Researcher: The target is a SurA N-terminal domain-containing protein from Actinomycetes, possibly just one domain of it: MRQQSKSRARLVTAVTTLGAGLLLTGCGSASPGIAARVGDEELTVRQVDQTAEEMCTALGDQFASSSTVLPMSFIRQGTVQLLTLRAQALQIADDYGIEPGSSYENAVAQSRGTTAAMPEDVRDTYLELNTANALATDIVNQIGAIVLEDNGVADPTDEEITQAGADAFNQWPDANGVDIDPRYGLESVDGVLTPVDTNTSFAVSDIAKSGLTSEPDASYSATLPLTQRCG

The starting binder is a nanobody: QVQLQESGGGLVQPGGSLRLSCAASGSTFSILVMGWYRQVPGKERELVATITNDGGTNFADSARGRFTISRGNAKNTVYLQMNNLKPEDTAVYYCWSISLSGFRDGTWGQGTQVTVSS

Predicted complex (target, then binder):
């Protein structure tokens, strides 16, 4: 007889006794201060806010030279997308027992070559976000080759490799979980985090509504406090 | 990476109009701002106009009132409508963008020539 029946009894008893209400009500529930859950990783709201502030600093000269002013909410949205993408790519790499390859390392080297003008304390944050797409692409292509080899496909094309890898990459959240706080205006579409069009449609809709007399309105970015805008 | 491709340049008479287009491709979801610079040979590139993800616009004084900037429906395309063109508007016009995943100095297109001559 296997340990299963005794493990089931102990698990049920211990979990019910220790976690009564918590396991039944707390699992999968919203956690204040959590921006995202990506498999085994959590991103806090504070981490996202700090990362977005650092990205605003890293891009500051470009915003100044272009007279650009943006809501910090747009920088936070992109920050969550890129941090989530990076966290997913690294966990998928661990699942397959692979490491990021030379195409990713080359992208990091190129990006690092451009950081000398930015404040030293934001360079690592910039590199992390700036290279997240290169990391994901590298992992997609590696796992695509593995998947096709495991399926007996001989001499696959680069396009077939990338497609197989993208399919596996984008299916990973179904088994492992990716949950993003709604405040960031992101939804998952076939495993890819995509901005909800309503924020963009809201800006276009407000312009279309300018013929209506019911909304006193000013440029949204110009009305934001300095702590909620970049540039 | 983001790639930018301009079109719509050409030869036009003073007082005429042109519409420049810029299409972005690649990792476009992280684009924060797009815009236009121009360069007269032997001079530095100068800002013409920008448009942010939230529709905010900014114009150089030389363009204000004559030029407009807009985004296409998919947000990956930006248009510069140039009206009442003058000989001093003759330049190479470059599309430009800033993104979280792009180059620190921004991403530039290859440029399109605008020539205003009688």
């Amino acid at each position: 007889m296997r340990q299963q029946s005794k493990s089931r009894a102990r698990l049920v008893t211990a979990v019910t006794t220790l976690g009564a209400g918590l396991l039944l009500t707390g699992c999968g529930s919203a956690s204040p201060g959590i921006a995202a859950r990506v498999g085994d990783e959590e991103l806090t709201v504070r981490q996202v806010d700090q990362t977005a502030e650092e990205m605003c600093t890293a891009l500051g000269d470009q915003f100044a030279s272009s007279s650009t002013v943006l809501p910090m909410s747009f920088i936070r949205q992109g920050t969550v997308q890129l941090l989530t993408l990076r966290a997913q790519a690294l966990q998928i790499a661990d699942d397959y027992g692979i490491e990021p390859g030379s195409s990713y390392e080359n992208a990091v080297a190129q990006s690092r070559g451009t950081t000398a003008a930015m404040p030293e304390d934001v360079r690592d944050t910039y590199l992390e976000l700036n290279t997240a797409n290169a990391l994901a692409t590298d992992i997609v292509n590696q796992i695509g080759a593995i998947v096709l080899e495991d399926n007996g496909v001989a001499d696959p094309t680069d396009e077939e490799i990338t497609q197989a890898g993208a399919d596996a990459f984008n299916q990973w959240p179904d088994a492992n979980g990716v949950d993003i706080d709604p405040r960031y205006g992101l939804e998952s579409v076939d495993g890819v985090l995509t901005p909800v069009d309503t924020n963009t449609s809201f800006a276009v809709s407000d312009i279309a509504k300018s013929g209506l007399t019911s909304e006193p309105d000013a440029s949204y970015s110009a009305t934001l406090p300095l702590t909620q805008r970049c540039g | 990476q983001v790639q930018l491709q301009e079109s719509g340049g050409g030869l036009v008479q003073p007082g005429g109009s042109l519409r420049l287009s810029c299409a972005a491709s690649g990792s476009t979801f992280s684009i924060l701002v797009m815009g236009w610079y121009r360069q007269v040979p032997g001079k530095e590139r100068e800002l013409v106009a920008t448009i942010t993800n939230d529709g905010g616009t900014n114009f150089a004084d030389s363009a204000r009132g004559r030029f407009t900037i807009s985004r296409g429906n998919a947000k990956n395309t930006v248009y510069l409508q140039m009206n009442n063109l003058k000989p001093e508007d003759t330049a190479v016009y470059y599309c430009w963008s800033i993104s979280l995943s792009g180059f620190r100095d921004g991403t530039w297109g290859q440029g399109t020539q605008v020539t205003v001559s009688s």

Where does it sit?

Modeller: On a mostly helical surface that includes the target's Gln62, Phe63, Phe74, Leu82, Tyr126 and Asn130, along with the loop from Ser67 to Pro71. All structures and outcomes here are computed, not measured. Numbering is sequential along each chain, with no antibody scheme. Each design mutates the template, meaning the best nanobody so far, and is compared with it.

Researcher: What happens with Ser27→Asn, Asp54→Leu and Gly102→Thr together?

Modeller: The calculation disfavors them, and gives no reliable pose. In the template, Ser27 in CDR1 touches the target's Asn133, and Asp54 in CDR2 lies against its Pro71 and Phe74 while hydrogen-bonding to Ser221. Gly102 in CDR3 makes backbone hydrogen bonds to the target's Tyr126 and Asn130. Leucine cannot supply a side-chain hydrogen bond, and threonine may crowd the backbone, but their effects cannot be separated.

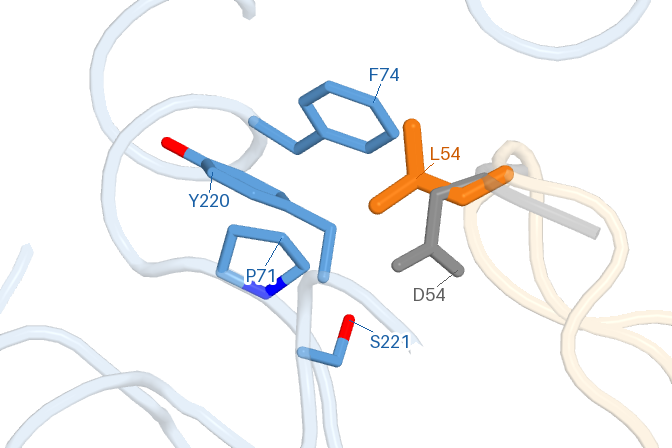
Asp54→Leu near the target's Pro71, Phe74, Tyr220 and Ser221, with the old side chain gray, the new one orange and target residues blue. Only one of the repeated predictions is pictured each time, with dashes for its possible hydrogen bonds; the text goes by what most predictions agree on, which may be fewer bonds.

Researcher: And Leu100→Tyr, in CDR3?

Modeller: It is strongly disfavored by the calculation. Leu100 nestles against the target's Met55, Gly78 and Leu82, whereas the tyrosine design has no dependable placement. A glycine in a helix leaves a hollow for a neighboring side chain, and this one may suit leucine but not a longer ring with a polar tip.

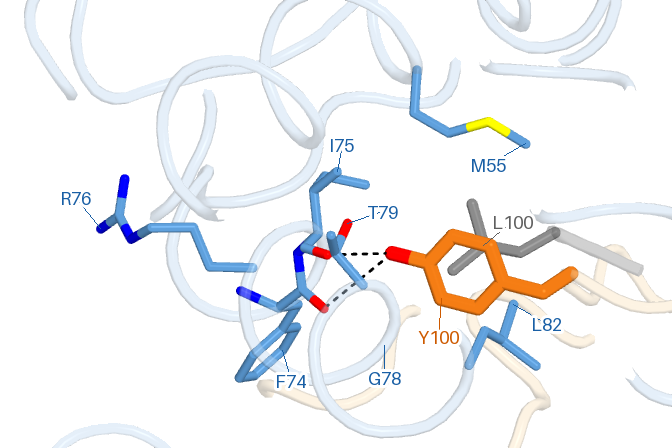
Leu100→Tyr among the target's Met55, Ile75, Gly78 and Leu82.

Researcher: What about Ile98→Leu, in the same loop?

Modeller: The calculation strongly favors it, and it becomes the template. Isoleucine touches the target's Leu59, Gln62 and Phe63, and leucine keeps only Gln62 and Phe63. The binder's Asp105 gains a hydrogen bond to Gln62, while Ser101 and Arg104 lose backbone bonds to the target's Asn130 and Gln62, respectively. That exchange hardly explains so large a gain. Moving the branch point away from the backbone may let the loop settle better.

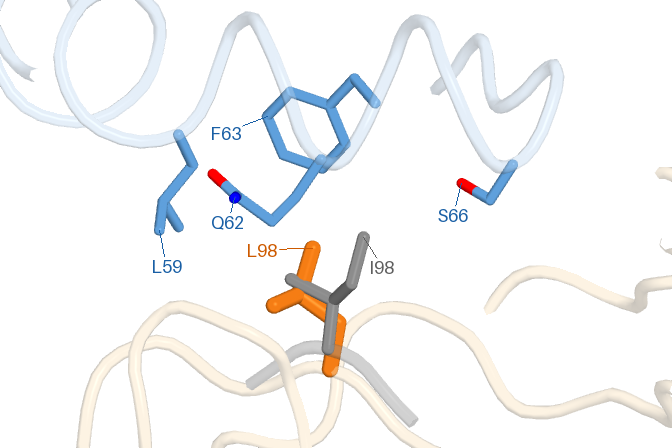
Ile98→Leu beside the target's Leu59, Gln62, Phe63 and Ser66.

Researcher: How do Phe29→Leu, Gly55→Asp and Asp105→Asn fare?

Modeller: That set is disfavored. In CDR1, leucine keeps phenylalanine's contacts with the target's Gln81 and Leu82 but loses Asn133. Position 55 in CDR2 only grazes the target either way. Asn105 preserves the hydrogen bond to the target's Gln62, and the binder's Ser30 gains one to Gln81. These modest changes identify no culprit, though the mutations also move a negative charge from CDR3 to CDR2.

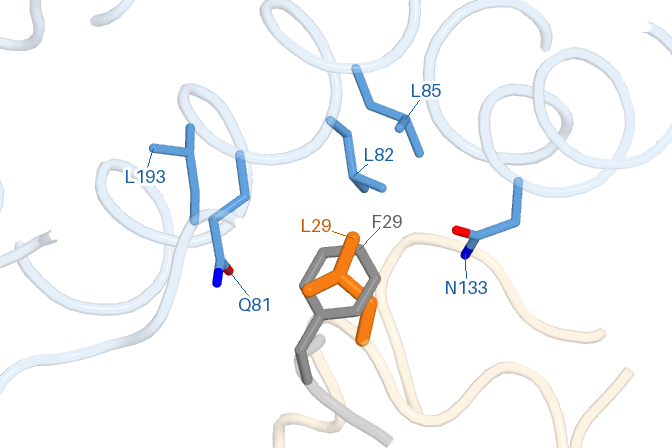
Phe29→Leu near the target's Gln81, Leu82, Leu85 and Asn133.

Researcher: Suppose CDR3 takes Trp96→Ala and Asp105→Pro.

Modeller: The pair is heavily disfavored by the calculation, with no trustworthy pose. Trp96 rests on the target's Ser66, and Asp105 hydrogen-bonds to its Gln62. Alanine removes a large ring, while proline removes the bonding group and restricts the backbone. Either could unsettle the base of the loop.

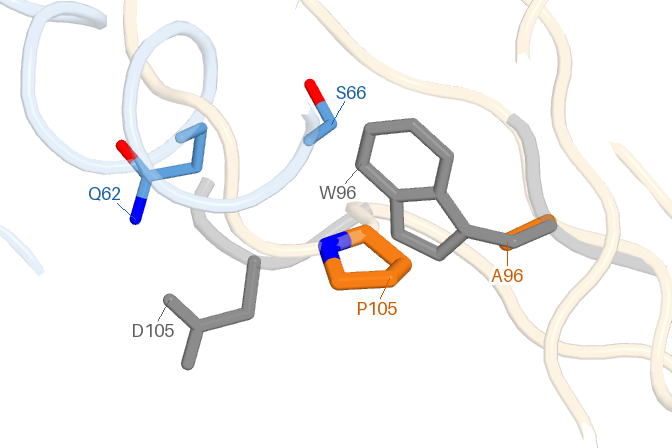
Trp96→Ala and Asp105→Pro with the target's Gln62 and Ser66.

Researcher: What does Gly106→Pro do?

Modeller: It is strongly disfavored, and the complex cannot be placed with confidence. Gly106 makes no consistent contact with the target, so the cause probably lies within the binder. Glycine allows backbone angles that proline forbids, and CDR3 may need them here.

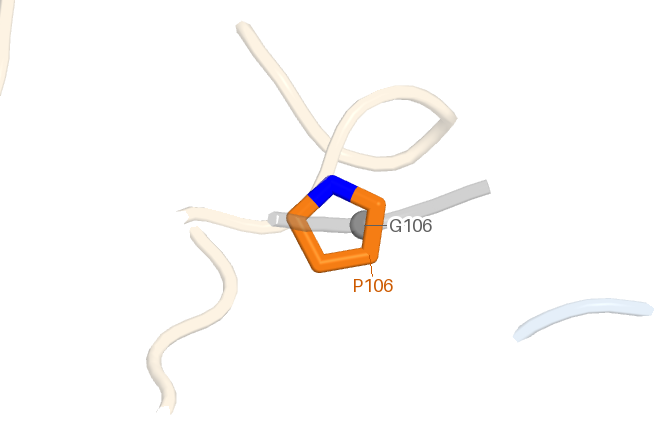
Gly106→Pro, with no target residue close enough to draw.

Researcher: How about Phe29→Leu with Asp54→His and Gly102→Phe?

Modeller: The calculation strongly disfavors this design and finds no convincing pose. In the template, Phe29 touches the target's Gln81, Leu82 and Asn133, Asp54 bonds to its Ser221, and the backbone of Gly102 bonds to its Asn130. A ring at 102 could obstruct that close approach, although histidine at 54 could also be responsible.

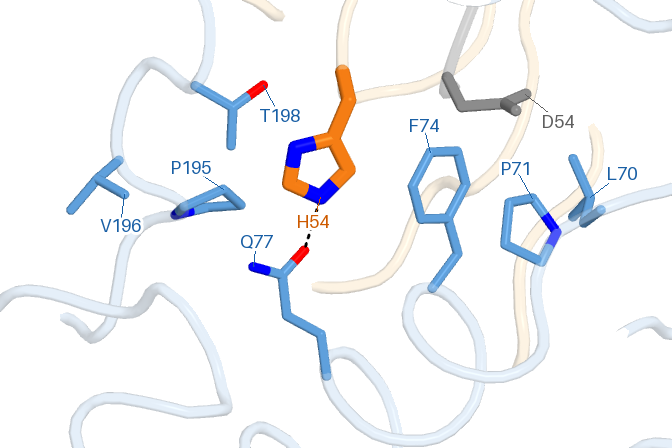
Asp54→His near the target's Leu70, Pro71, Phe74 and Gln77.

Researcher: And Phe29→Leu with Gly102→Asn and Arg104→Leu?

Modeller: This combination is strongly disfavored, again without a reliable pose. Arg104, in CDR3, hydrogen-bonds to the backbone of the target's Ala58, lies along Gln62, Ala117 and Met118, and bonds through its own backbone to Tyr126. Leucine cannot make the side-chain bond. However, threonine, phenylalanine and asparagine at 102 all accompany an uncertain pose, which casts suspicion on replacing that glycine without isolating it.

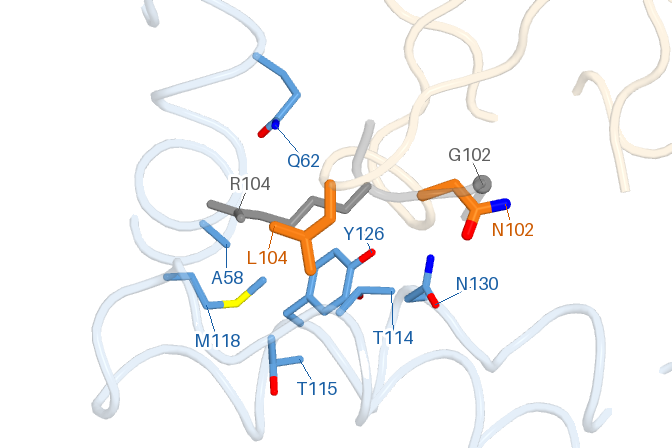
Gly102→Asn and Arg104→Leu near the target's Ala58, Gln62, Met118, Tyr126 and Asn130.

Researcher: What comes of Asn53→Ile, Phe103→Pro and Arg104→Met?

Modeller: They are favored by the calculation, and all three enter the template. In CDR2, isoleucine keeps asparagine's contact with the target's Phe74, offering the ring a nonpolar partner. Position 103 only brushes the target before and after, so proline may act by shaping CDR3. Met104 retains the target's Met118 and the backbone bond to Tyr126, but gives up Ala58, Gln62 and Ala117. Arginine's charge appears dispensable, though no one mutation can claim the gain.

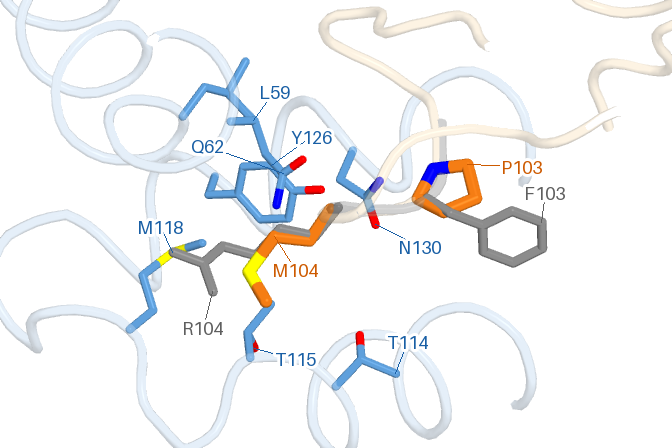
Phe103→Pro and Arg104→Met near the target's Gln62, Met118, Tyr126 and Asn130.

Researcher: What about Leu100→Pro?

Modeller: The calculation disfavors it. Position 100 leaves the target's Met55, Gly78 and Leu82, and instead touches Tyr126 and Asn130, with backbone hydrogen bonds to both. The binder's Phe29 now reaches Gly78, but its Leu32 loses the target's Phe63 and Ile75, and framework Leu47 loses Ser66. The new contacts apparently do not make up for leucine's nonpolar fit.

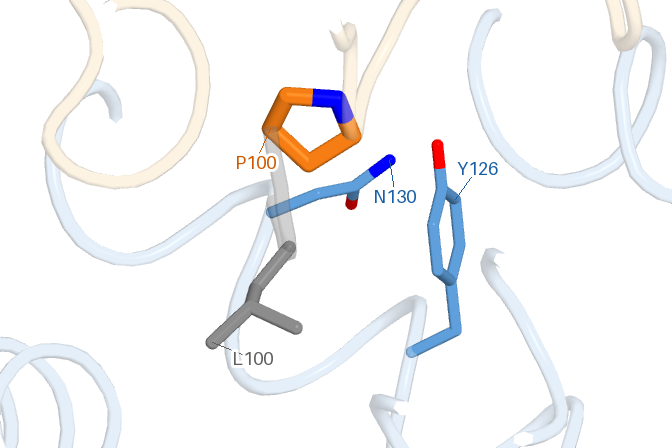
Leu100→Pro with the target's Tyr126 and Asn130, the old binder overlaid on the new pose.

Researcher: And Phe29→Gly?

Modeller: The calculation is about indifferent, so the template stays. Phenylalanine lies against the target's Leu82 and Asn133, while glycine merely skims Gln81. The ring thus seems to contribute little despite its contacts. That also makes Phe29→Leu a less likely cause of the earlier setbacks.

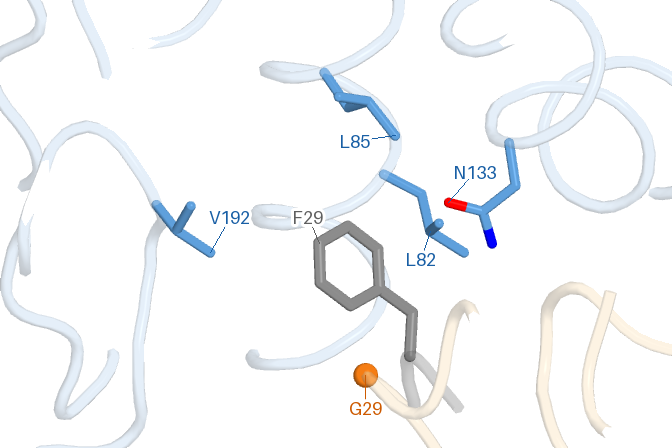
Phe29→Gly near the target's Leu82, Leu85, Asn133 and Val192.

Researcher: How does Leu100→Thr compare?

Modeller: It is disfavored by the calculation. Threonine touches the target's Ile75 and Gly78 but no longer Met55 or Leu82, and the pose shifts. The binder's Thr28 and Ser30 gain hydrogen bonds to the target's Gln81 and Gln77, respectively, while Leu32, Leu47 and Asp54 lose packing. Threonine is probably too short and polar to fill leucine's place.

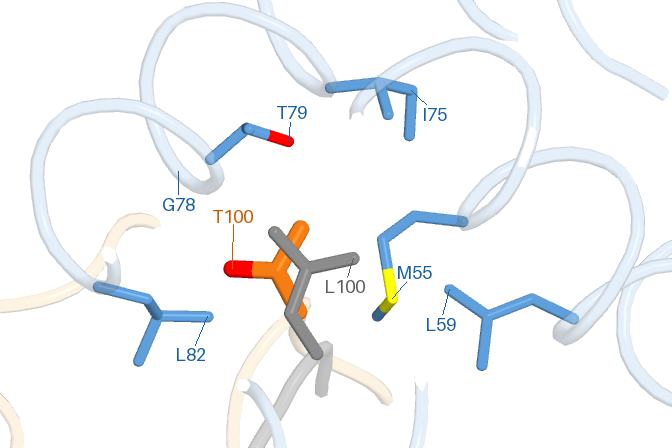
Leu100→Thr among the target's Met55, Ile75, Gly78 and Leu82.

Researcher: What if Leu100→Thr comes with Pro103→Ser?

Modeller: Together they are strongly disfavored, a larger setback than threonine alone. The pose shifts, Thr100 keeps only the target's Gly78, and the binder's Leu32 and Leu47 again lose packing. Ser103, like proline, has only glancing contact with the target's Asn130. The extra cost suggests that proline helps hold the loop in shape, at least in this background.

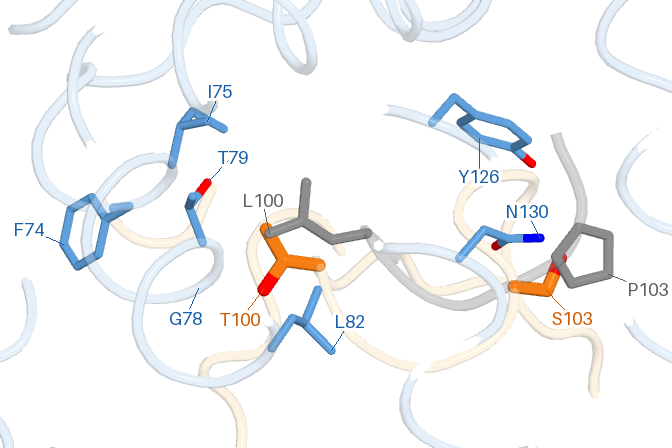
Leu100→Thr and Pro103→Ser near the target's Gly78, Leu82, Tyr126 and Asn130.

Researcher: What is the effect of Ser101→Asn in CDR3?

Modeller: It is neither favored nor disfavored, and serine stays. Both residues touch the target's Leu82, but asparagine lacks serine's hydrogen bond to Asn133. Meanwhile the binder's Asn58 picks up the target's Ser67, and Leu100 picks up Ile75. The lost bond is either minor or offset by those contacts.

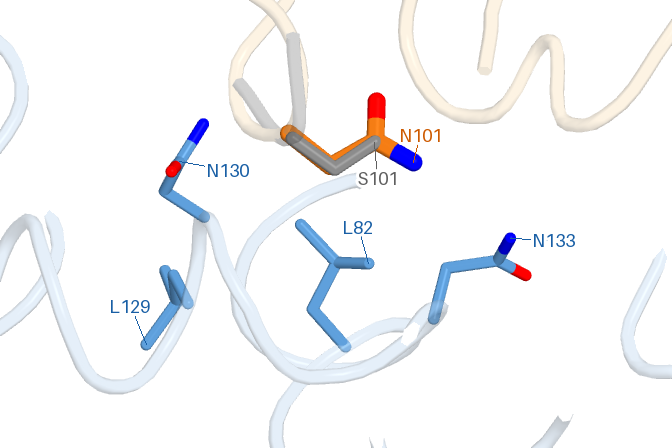
Ser101→Asn beside the target's Leu82, Leu129, Asn130 and Asn133.

Researcher: And Phe59→Trp, in CDR2?

Modeller: The calculation rates it about level with the template, which is kept. Phenylalanine has no persistent target contact, and tryptophan only grazes the target's Pro216. The pose shifts, with the binder's Asn58 and Leu100 gaining contacts as Leu32, Leu47 and Ser101 lose some. Extra bulk at this edge seems to offer little.

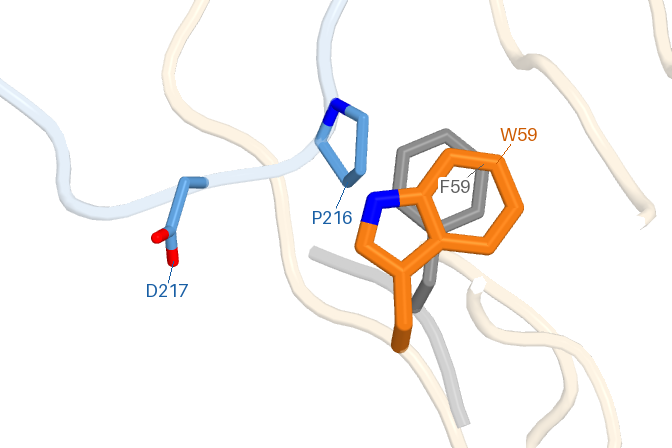
Phe59→Trp near the target's Pro216 and Asp217.

Researcher: How do Leu98→Arg and Met104→Leu fare?

Modeller: The pair is favored by the calculation and becomes the template. Arg98 keeps leucine's contacts with the target's Gln62 and Phe63, plausibly through its long nonpolar stem. Leu104 exchanges the Met118 contact and the Tyr126 backbone bond for packing against the target's Gln62, Thr114 and Tyr126. As the pose shifts, the binder's Ser30 bonds to Gln81, Asn58 reaches Ser67, and Leu32 trades Phe63 and Ile75 for Phe74, while Leu47 loses Ser66. Neither mutation is isolated, but leucine is evidently acceptable at 104 here, where Gly102 is intact.

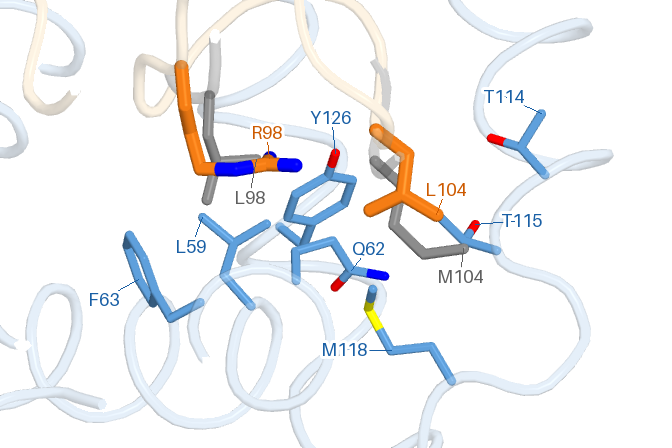
Leu98→Arg and Met104→Leu near the target's Gln62, Phe63, Thr114, Met118 and Tyr126.

Researcher: What happens with Ile53→Asn and Pro103→Phe?

Modeller: The calculation strongly disfavors restoring these starting residues, and the binder adopts a different pose. Asn53 loses isoleucine's contact with the target's Phe74. Where proline only skims the target's Tyr126 and Asn130, Phe103 lies against Met55, Leu59, Phe74, Ile75 and Gly78, overlapping the site Leu100 occupies in the template. The ring may draw the loop into a poorer arrangement, though the loss at 53 could matter too.

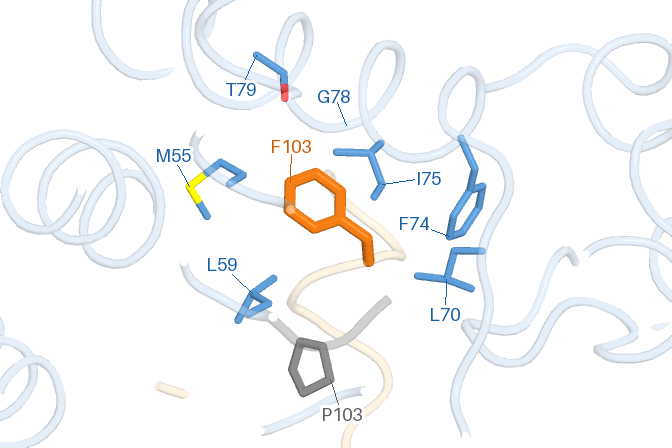
Pro103→Phe near the target's Met55, Leu59, Phe74, Ile75 and Gly78, the old binder overlaid on the new pose.

Researcher: Which design comes out best overall?

Modeller: The one carrying Asn53→Ile, Ile98→Arg, Phe103→Pro and Arg104→Leu. It is strongly favored over the start, and its interface is predicted with confidence.

Its sequence is: QVQLQESGGGLVQPGGSLRLSCAASGSTFSILVMGWYRQVPGKERELVATITIDGGTNFADSARGRFTISRGNAKNTVYLQMNNLKPEDTAVYYCWSRSLSGPLDGTWGQGTQVTVSS

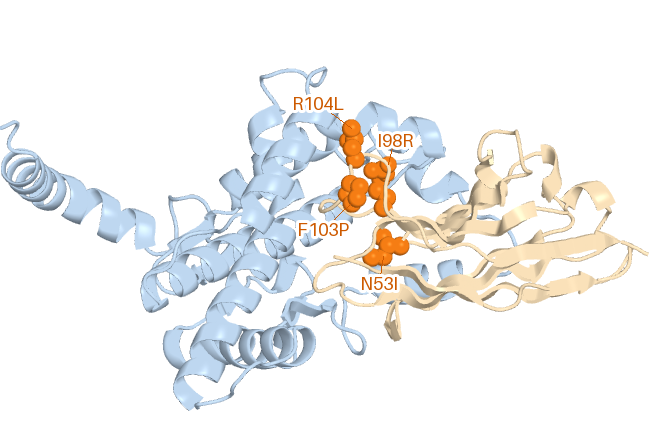
The whole final complex, with the target pale blue, the binder pale orange and side chains that differ from the start as orange spheres.

Researcher: So what does this target want from a binder?

Modeller: The predictions favor an interface centered on CDR3. Leucine at 100 fits the target's Met55, Gly78 and Leu82 better than tyrosine, proline or threonine does. Position 98, against the target's Gln62 and Phe63, takes leucine or arginine, neither of which branches next to the backbone. Glycine at 102 bonds through its backbone to the target's Asn130, proline at 103 probably shapes the loop, and leucine or methionine at 104 suits the surface near the target's Tyr126.

In CDR2, the favored arrangement sets Ile53 against the target's Phe74 and has Asp54 bonding to its Ser221. The evidence for those two, and for 102 and 104, comes only from combined mutations. Binder positions 29, 59 and 101 tolerate the single substitutions tried, without gain.

The predictions argue against replacing Leu100 or putting proline at 106 and, less directly, against adding a side chain at 102, giving up Pro103, or pairing alanine at 96 with proline at 105.